Our target was a DUF4279 domain-containing protein from Hyphomicrobiales, possibly just one domain of it, and our binder was a 119-residue nanobody.

The target sequence: MTDNHPSQSADLISANIIVNLPADVPVPEISEFALYKEEVVNGYRHAYYASSIGDQDDLAVQDGLELLTGAIESARDDLQTVLKLEGCTVTLDIAIFPNLGFSTVSYALPPALARQLVELGIVFSVMMIMPSDLSE

The starting nanobody: QVQLAETGGGLVQPGGARTLSCAASESINDFKRIGWYRQAPGKPRELVAEITRASTAYYGDSLKGRFTISRDNAANTVNLQMNNLAPEDTALYYCNAKRLDYSILIGYWGQGTQVTVSS

Here is the predicted structure of the unmutated complex.
Amino acid sequence: MTDNHPSQSADLISANIIVNLPADVPVPEISEFALYKEEVVNGYRHAYYASSIGDQDDLAVQDGLELLTGAIESARDDLQTVLKLEGCTVTLDIAIFPNLGFSTVSYALPPALARQLVELGIVFSVMMIMPSDLSE
Amino acid sequence: QVQLAETGGGLVQPGGARTLSCAASESINDFKRIGWYRQAPGKPRELVAEITRASTAYYGDSLKGRFTISRDNAANTVNLQMNNLAPEDTALYYCNAKRLDYSILIGYWGQGTQVTVSS
């Protein structure tokens, strides 16, 4: 059994929304998410929005998924507006960064989040991203 | 340019104790995580301990409560207290600081300090 003191997990979570739309469509504003990058390639625009859940220092991944549920709910009208546009898609991209100190981890998708993603037609993606070996 | 400098390594007898210190060139409050990894020859680098800006500590599975990480904001250091050291703890110990920029994890590493526990 683990005898971890005083915390259980150091894994990090961030969440992003990626909006793919025709290049001539203005970049939308999406409540609860901040645009931080856009690029145009071959007539397509990819707009990247960050959730603020990544800003929290002590956020456990499971708690982050619960906060994301609320963020998606709050952004529902904006997301619906985007998804009604011809040629537009929305992906929710969840990045989990393992801390290399654990052999097995498990995270549950909250049922309310799953329901919202299905109802909205949002593509769901989870990535496990290992830390880069960078030297200064 | 972030610089991390480790001190406190050296030769230790089994059962002994040692404190490692990591000094940073920027405020330790600029990082989402800062802590210690170790690497023994021929083995992968593994987490020893990390601490957040709010002083929440995370530990690797293999430490069994022998190690304690702490922040010293006045000294701008992160310290690792190691107790009941064993030959298996022999490794190069690296300070590591992490900044999460949206979906990109940026890691900064010190040069490492050797801890050698005689068998």

Every structure and binding outcome here came from computer prediction, and nothing was measured in an assay. Numbering runs sequentially along each chain, without an antibody scheme.

The starting design sat on the target with all three loops. In CDR1, K32 and R33 lay against the target's L12 and hydrogen-bonded to its backbone. CDR2 met the target's acidic D57 and D58, while CDR3 reached its Y36, G54, L12 and F97. Framework residues added contacts around target positions 99 to 102 and 134. Each mutant carried replacements in the nanobody and was compared with the parent, the best design up to that point.

## Mutant 1: I106L

We began in CDR3, where I106 only grazed the target's L134. Benchmarked against the parent, I106L ranked about equally for predicted binding. The leucine brushed the target's S135 instead, and the binder's D61 lost contact with the target's F102. Swapping similar side chains at the rim apparently mattered little, and the parent stayed.

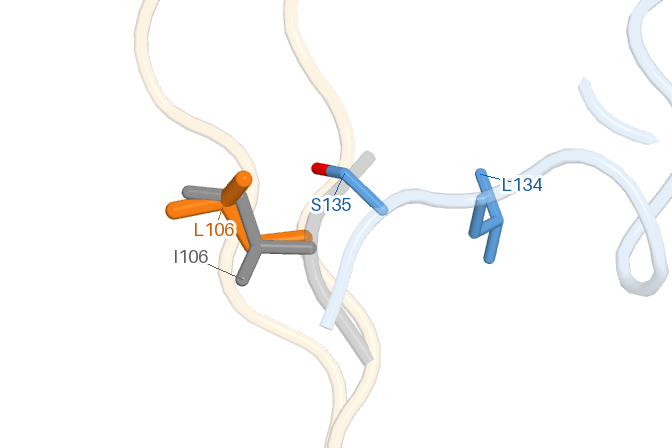
I106L near the target's L134 and S135, with the old side chain gray, the new one orange and target residues blue. In every panel, a dashed line is a polar contact in that particular model; the text counts only contacts that most of the models share.

## Mutant 2: Y58H/Y102W

Y58 in CDR2 rested on the target's S9 and A10, and Y102 in CDR3 on its Y36. The Y58H/Y102W variant was predicted to lose affinity. The model could not place it reliably, so there were no new contacts to read. Either ring may have fitted less well than tyrosine.

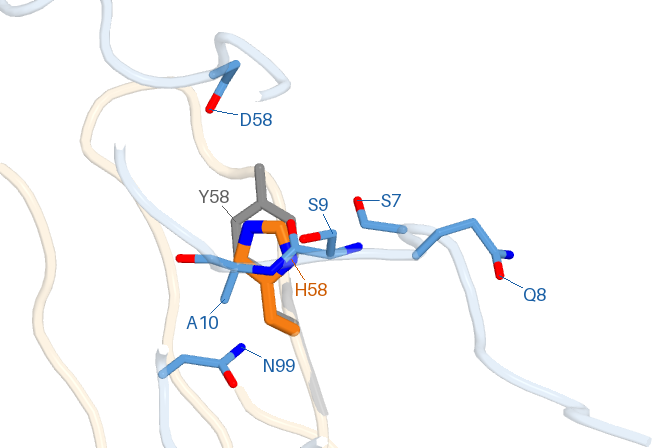
Y58H, laid onto the parent's pose, with the target's S9, A10 and D58.

## Mutant 3: R33S/L100I

R33 lay against the target's L12 and hydrogen-bonded to the backbone of its D57, while the binder's L100 covered the target's G54. The modelled interaction of R33S/L100I lost strength against the parent, and its pose was uncertain. Serine lacks arginine's reach, though isoleucine's earlier branching could also have interfered.

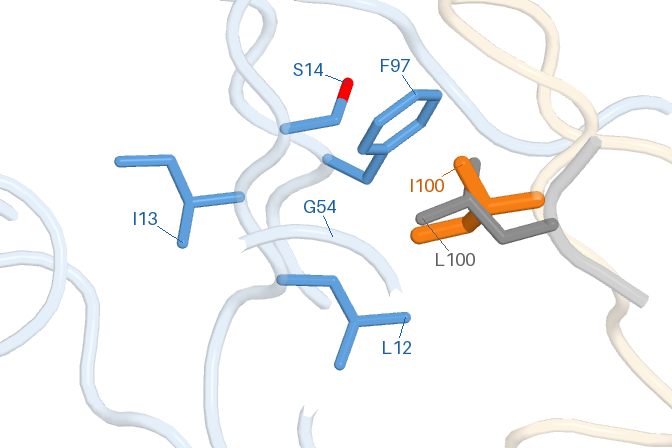
L100I among the target's L12, S14, G54 and F97.

## Mutant 4: R33G

Here the same arginine was replaced alone, removing the side chain that met the target's L12 and D57. For R33G, the model expected binding to fall. No dependable pose emerged. This loss belonged to position 33, probably because arginine supplies both a long stalk for packing and a tip that donates hydrogen bonds.

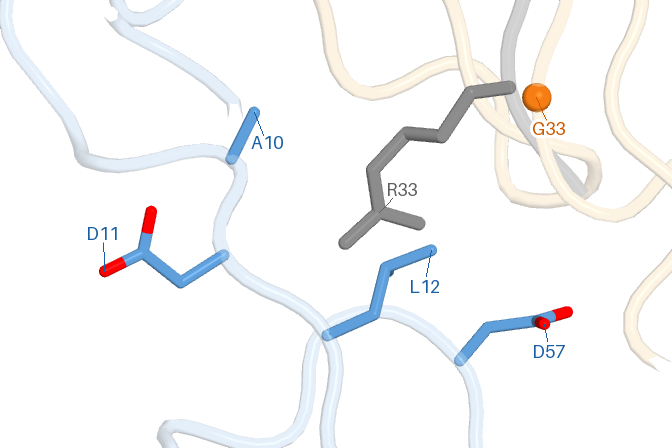
R33G beside the target's A10, D11, L12 and D57.

## Mutant 5: R33F/Y58F

Next, phenylalanine replaced both R33, by the target's L12 and D57, and Y58, by its S9 and A10. The prediction for R33F/Y58F was a probable impairment, with no settled placement. Phenylalanine offers bulk but no side-chain hydrogen bonds, which might have hurt at either site.

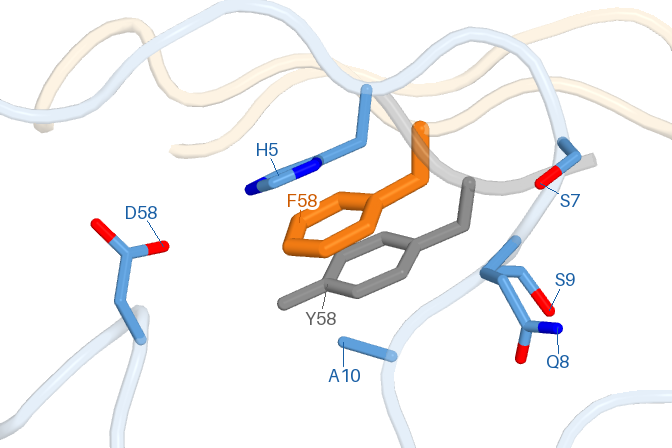
Y58F near the target's S9, A10 and D58.

## Mutant 6: D30K/I104D

Neither D30 in CDR1 nor I104 in CDR3 had a steady partner on the target. The predicted grip of D30K/I104D tightened, and it became the parent.

K30 remained unengaged, but D104 formed a salt bridge with the target's K37. The binder's S103 also settled against the target's N16 and Y36, while its D61 let go of the target's F102. Putting an acid beside a lysine is the natural explanation, although neither replacement was tested alone.

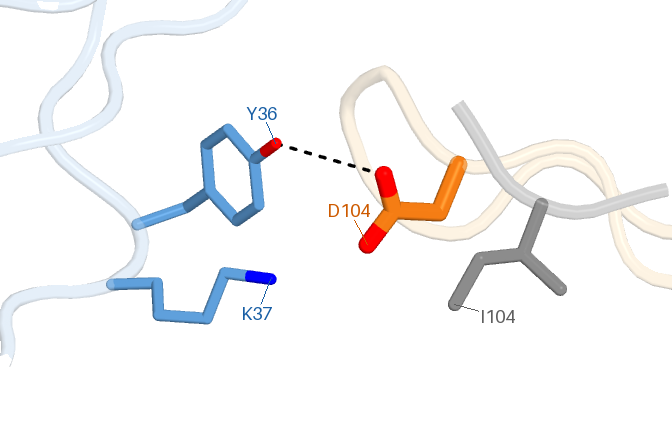
I104D with the target's Y36 and K37.

## Mutant 7: R33K/T56A

In this parent, R33 lay on the target's A10 and L12 and bonded to the backbone of its A10 and D57. The binder's T56 touched and hydrogen-bonded to the target's D58. Set against the parent, R33K/T56A ranked far lower for predicted binding, and could not be placed with confidence. Lysine keeps the charge but lacks arginine's broad bonding tip, and alanine has no hydroxyl, so either loss could have counted.

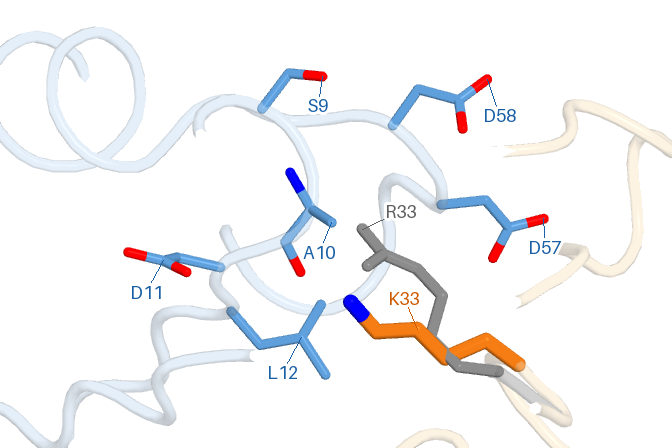
R33K, overlaid on the parent's pose, near the target's A10, L12 and D57.

## Mutant 8: Y59I/Y102F

Y59 had no lasting target contact, whereas Y102 leaned on the target's Y36 and A50. Y59I/Y102F was expected to lose much of its affinity. Its position on the target was unresolved. Perhaps the hydroxyl of Y102 mattered, or Y59 supported CDR2 from within, but the contacts did not say.

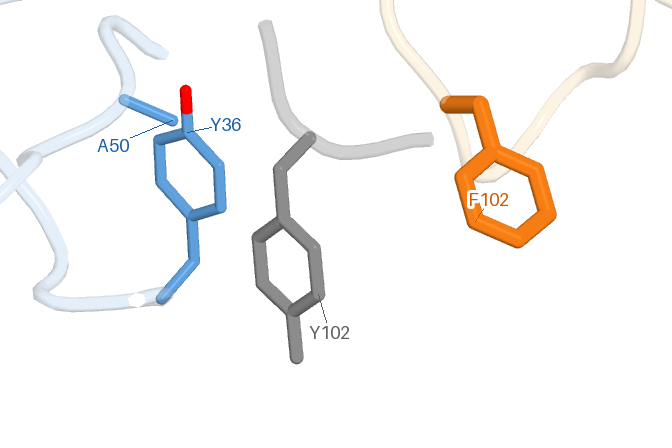
Y102F, laid onto the parent's pose, with the target's Y36 and A50.

## Mutant 9: A57T/L105M

The binder's A57 made no steady contact, and L105 sat on the target's hydrophobic L12 and F97. The computed interaction of A57T/L105M gained strength, so both replacements were carried forward.

T57 still had no regular partner. M105 kept both earlier contacts and added the target's L134. A longer, flexible side chain plausibly filled this greasy patch better, though a contribution from T57 could not be excluded.

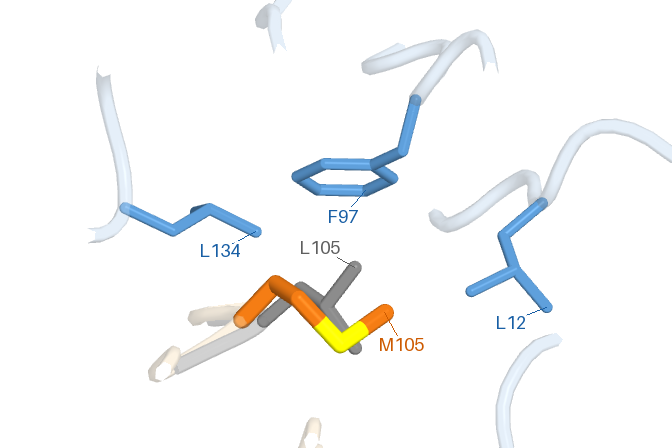
L105M against the target's L12, F97 and L134.

## Mutant 10: R53I/Y102W

R53 lay against the target's D57 and formed a salt bridge with it, and Y102 touched the target's Y36 and A50. For R53I/Y102W, the model expected binding to fall sharply, and it gave no trustworthy pose. Isoleucine cannot pair with an acid, but tryptophan at 102 had also appeared in an earlier lower-ranked mutant, so both were suspects.

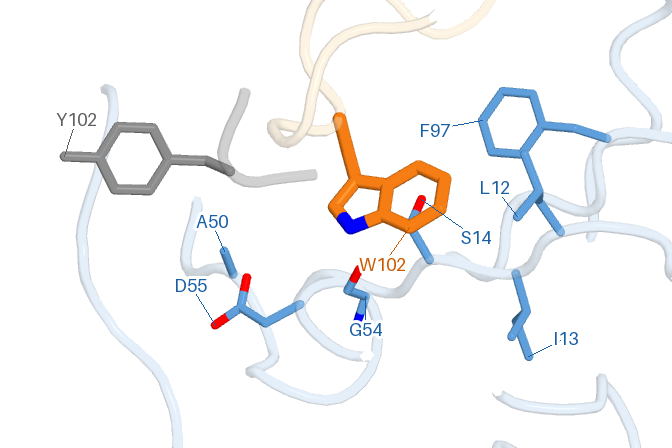
Y102W, overlaid on the parent's pose, near the target's L12, A50 and G54.

## Mutant 11: S103P

S103 bonded through its backbone to the target's S14, hydrogen-bonded to the backbone of its A15, and nestled against its N16 and Y36. S103P was predicted to be a severe impairment, with no clear binding position. Proline has neither a backbone NH nor a hydroxyl, so it probably could not sustain this close fit along the target's strand.

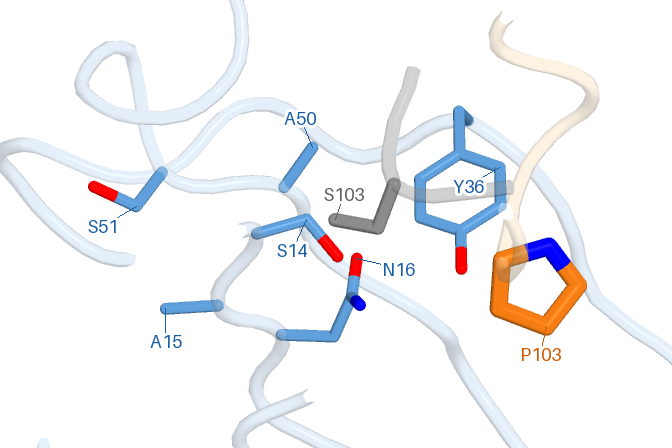
S103P beside the target's S14, A15, N16 and Y36.

## Mutant 12: S103E

The same serine, tucked against target residues 14 to 16 and Y36, now became glutamate. The modelled grip of S103E loosened greatly, and the pose was again uncertain. Glutamate retains the backbone NH, so that group alone was apparently not enough. Both results suggested a tight site suited to a small hydrogen-bonding residue.

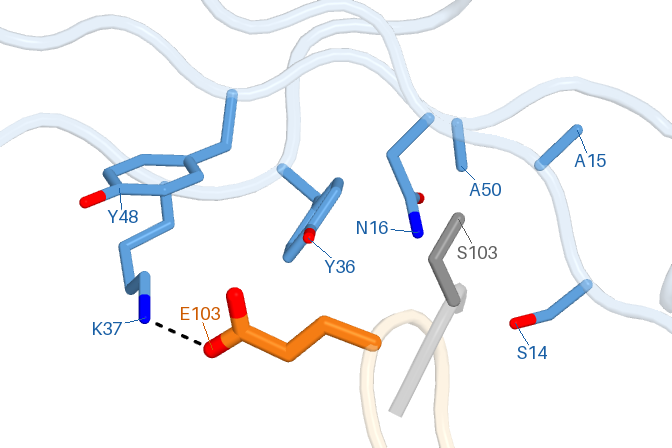
S103E among the target's S14, N16, Y36 and K37.

## Mutant 13: R33K/R53Y

R33 touched the target's L12 and bonded to its A10 backbone, while R53 paired with its D57. Compared with the parent, R33K/R53Y ranked far lower for predicted binding. The model found no convincing arrangement. Giving up arginine's hydrogen bonding at 33, the charge pair at 53, or both could explain it.

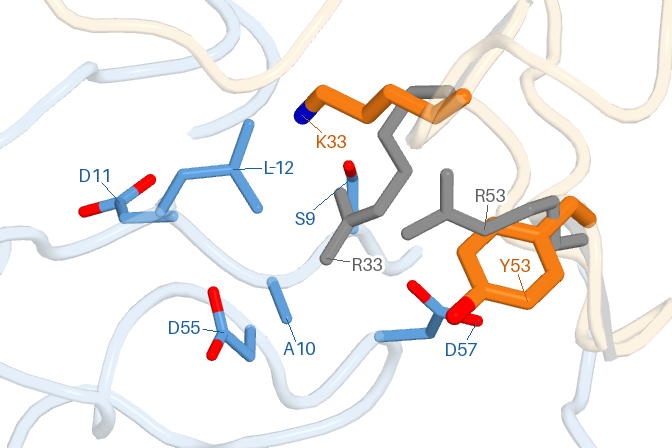
R53Y and R33K, laid onto the parent's pose, near the target's A10, L12 and D57.

## Mutant 14: T52S

T52 in CDR2 hydrogen-bonded to the target's D58. T52S was predicted to gain a great deal of affinity, and it became the parent.

Serine kept that bond, and the gains appeared elsewhere. The binder's A54 now touched the target's D57, its Y58 hydrogen-bonded to the target's D58, and its D104 lay against the target's Y36. Dropping a methyl group while keeping the hydroxyl may have let CDR2 settle closer to the acidic loop.

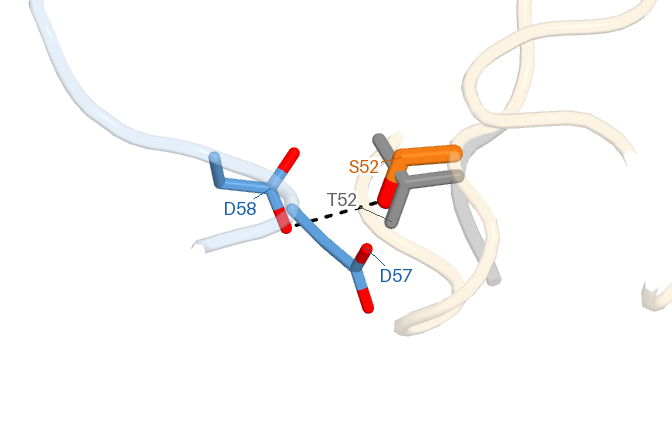
T52S with the target's D57 and D58.

## Mutant 15: A54V/I106Y

A54 now rested on the target's D57, and I106 still only skimmed its L134. The predicted interaction of A54V/I106Y lost considerable strength, and no reliable pose was found. Both replacements added bulk. Valine may have crowded the acidic loop, or tyrosine may have been too large where leucine had been tolerated.

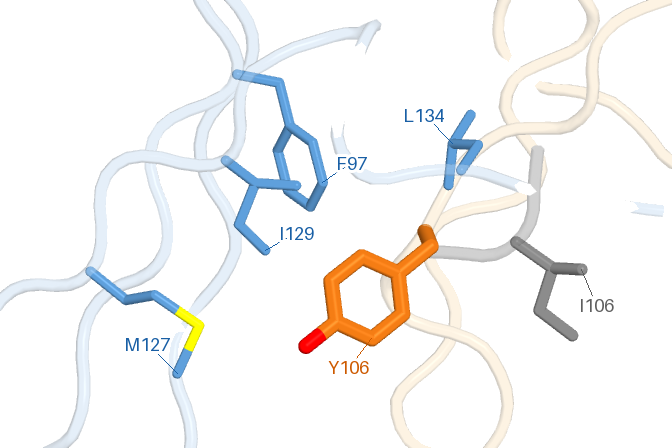
I106Y near the target's F97, M127, I129 and L134.

## Mutant 16: K32R/Y59N

K32 lay on the target's L12 and bonded to the backbone of its G54 and Q56, while Y59 had no steady partner. For K32R/Y59N, the model expected binding to drop steeply, leaving the placement in doubt. Arginine's wider tip might not fit lysine's niche. However, both mutants that replaced Y59 fared poorly, so a structural role for that tyrosine remained possible.

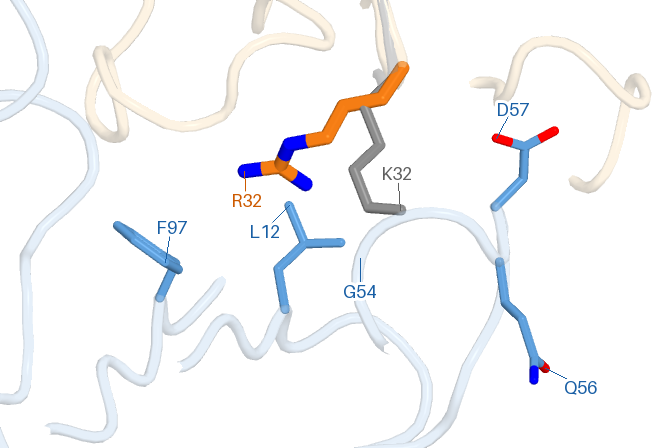
K32R, overlaid on the parent's pose, near the target's L12, G54 and Q56.

## The final design and its lessons

The best design was mutant 14, carrying D30K/T52S/A57T/I104D/L105M. Its predicted binding ranked far above the start, and its interface was modelled with confidence.

The final sequence: QVQLAETGGGLVQPGGARTLSCAASESINKFKRIGWYRQAPGKPRELVAEISRASTTYYGDSLKGRFTISRDNAANTVNLQMNNLAPEDTALYYCNAKRLDYSDMIGYWGQGTQVTVSS

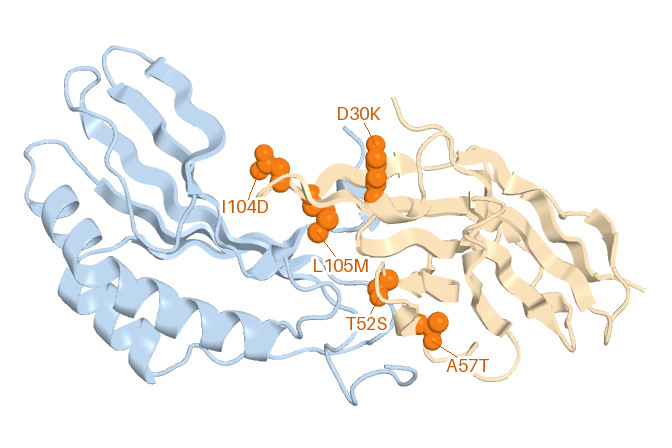
The whole final complex, with the target pale blue, the binder pale orange and side chains that differ from the start as orange spheres.

So what did this target want? Around its D57 and D58, the predictions favored a positive partner, R53, and hydroxyls from S52, T56 and Y58, with the smaller serine clearly preferred to threonine at 52. Around its L12, they favored the long K32 and R33, which packed while bonding to target backbone. In CDR3, they favored a small serine at 103 against the target's strand. The best design also set Y102 on the target's Y36 and A50, an acid at 104 opposite its K37, and a flexible hydrophobic residue at 105 over its L12, F97 and L134.

The predictions argued most directly against removing the R33 side chain or putting proline or glutamate at 103. More tentatively, since these came only in pairs, they argued against replacing K32, R53, T56, Y58, Y59, L100 or Y102, and against adding bulk at 54 or 106.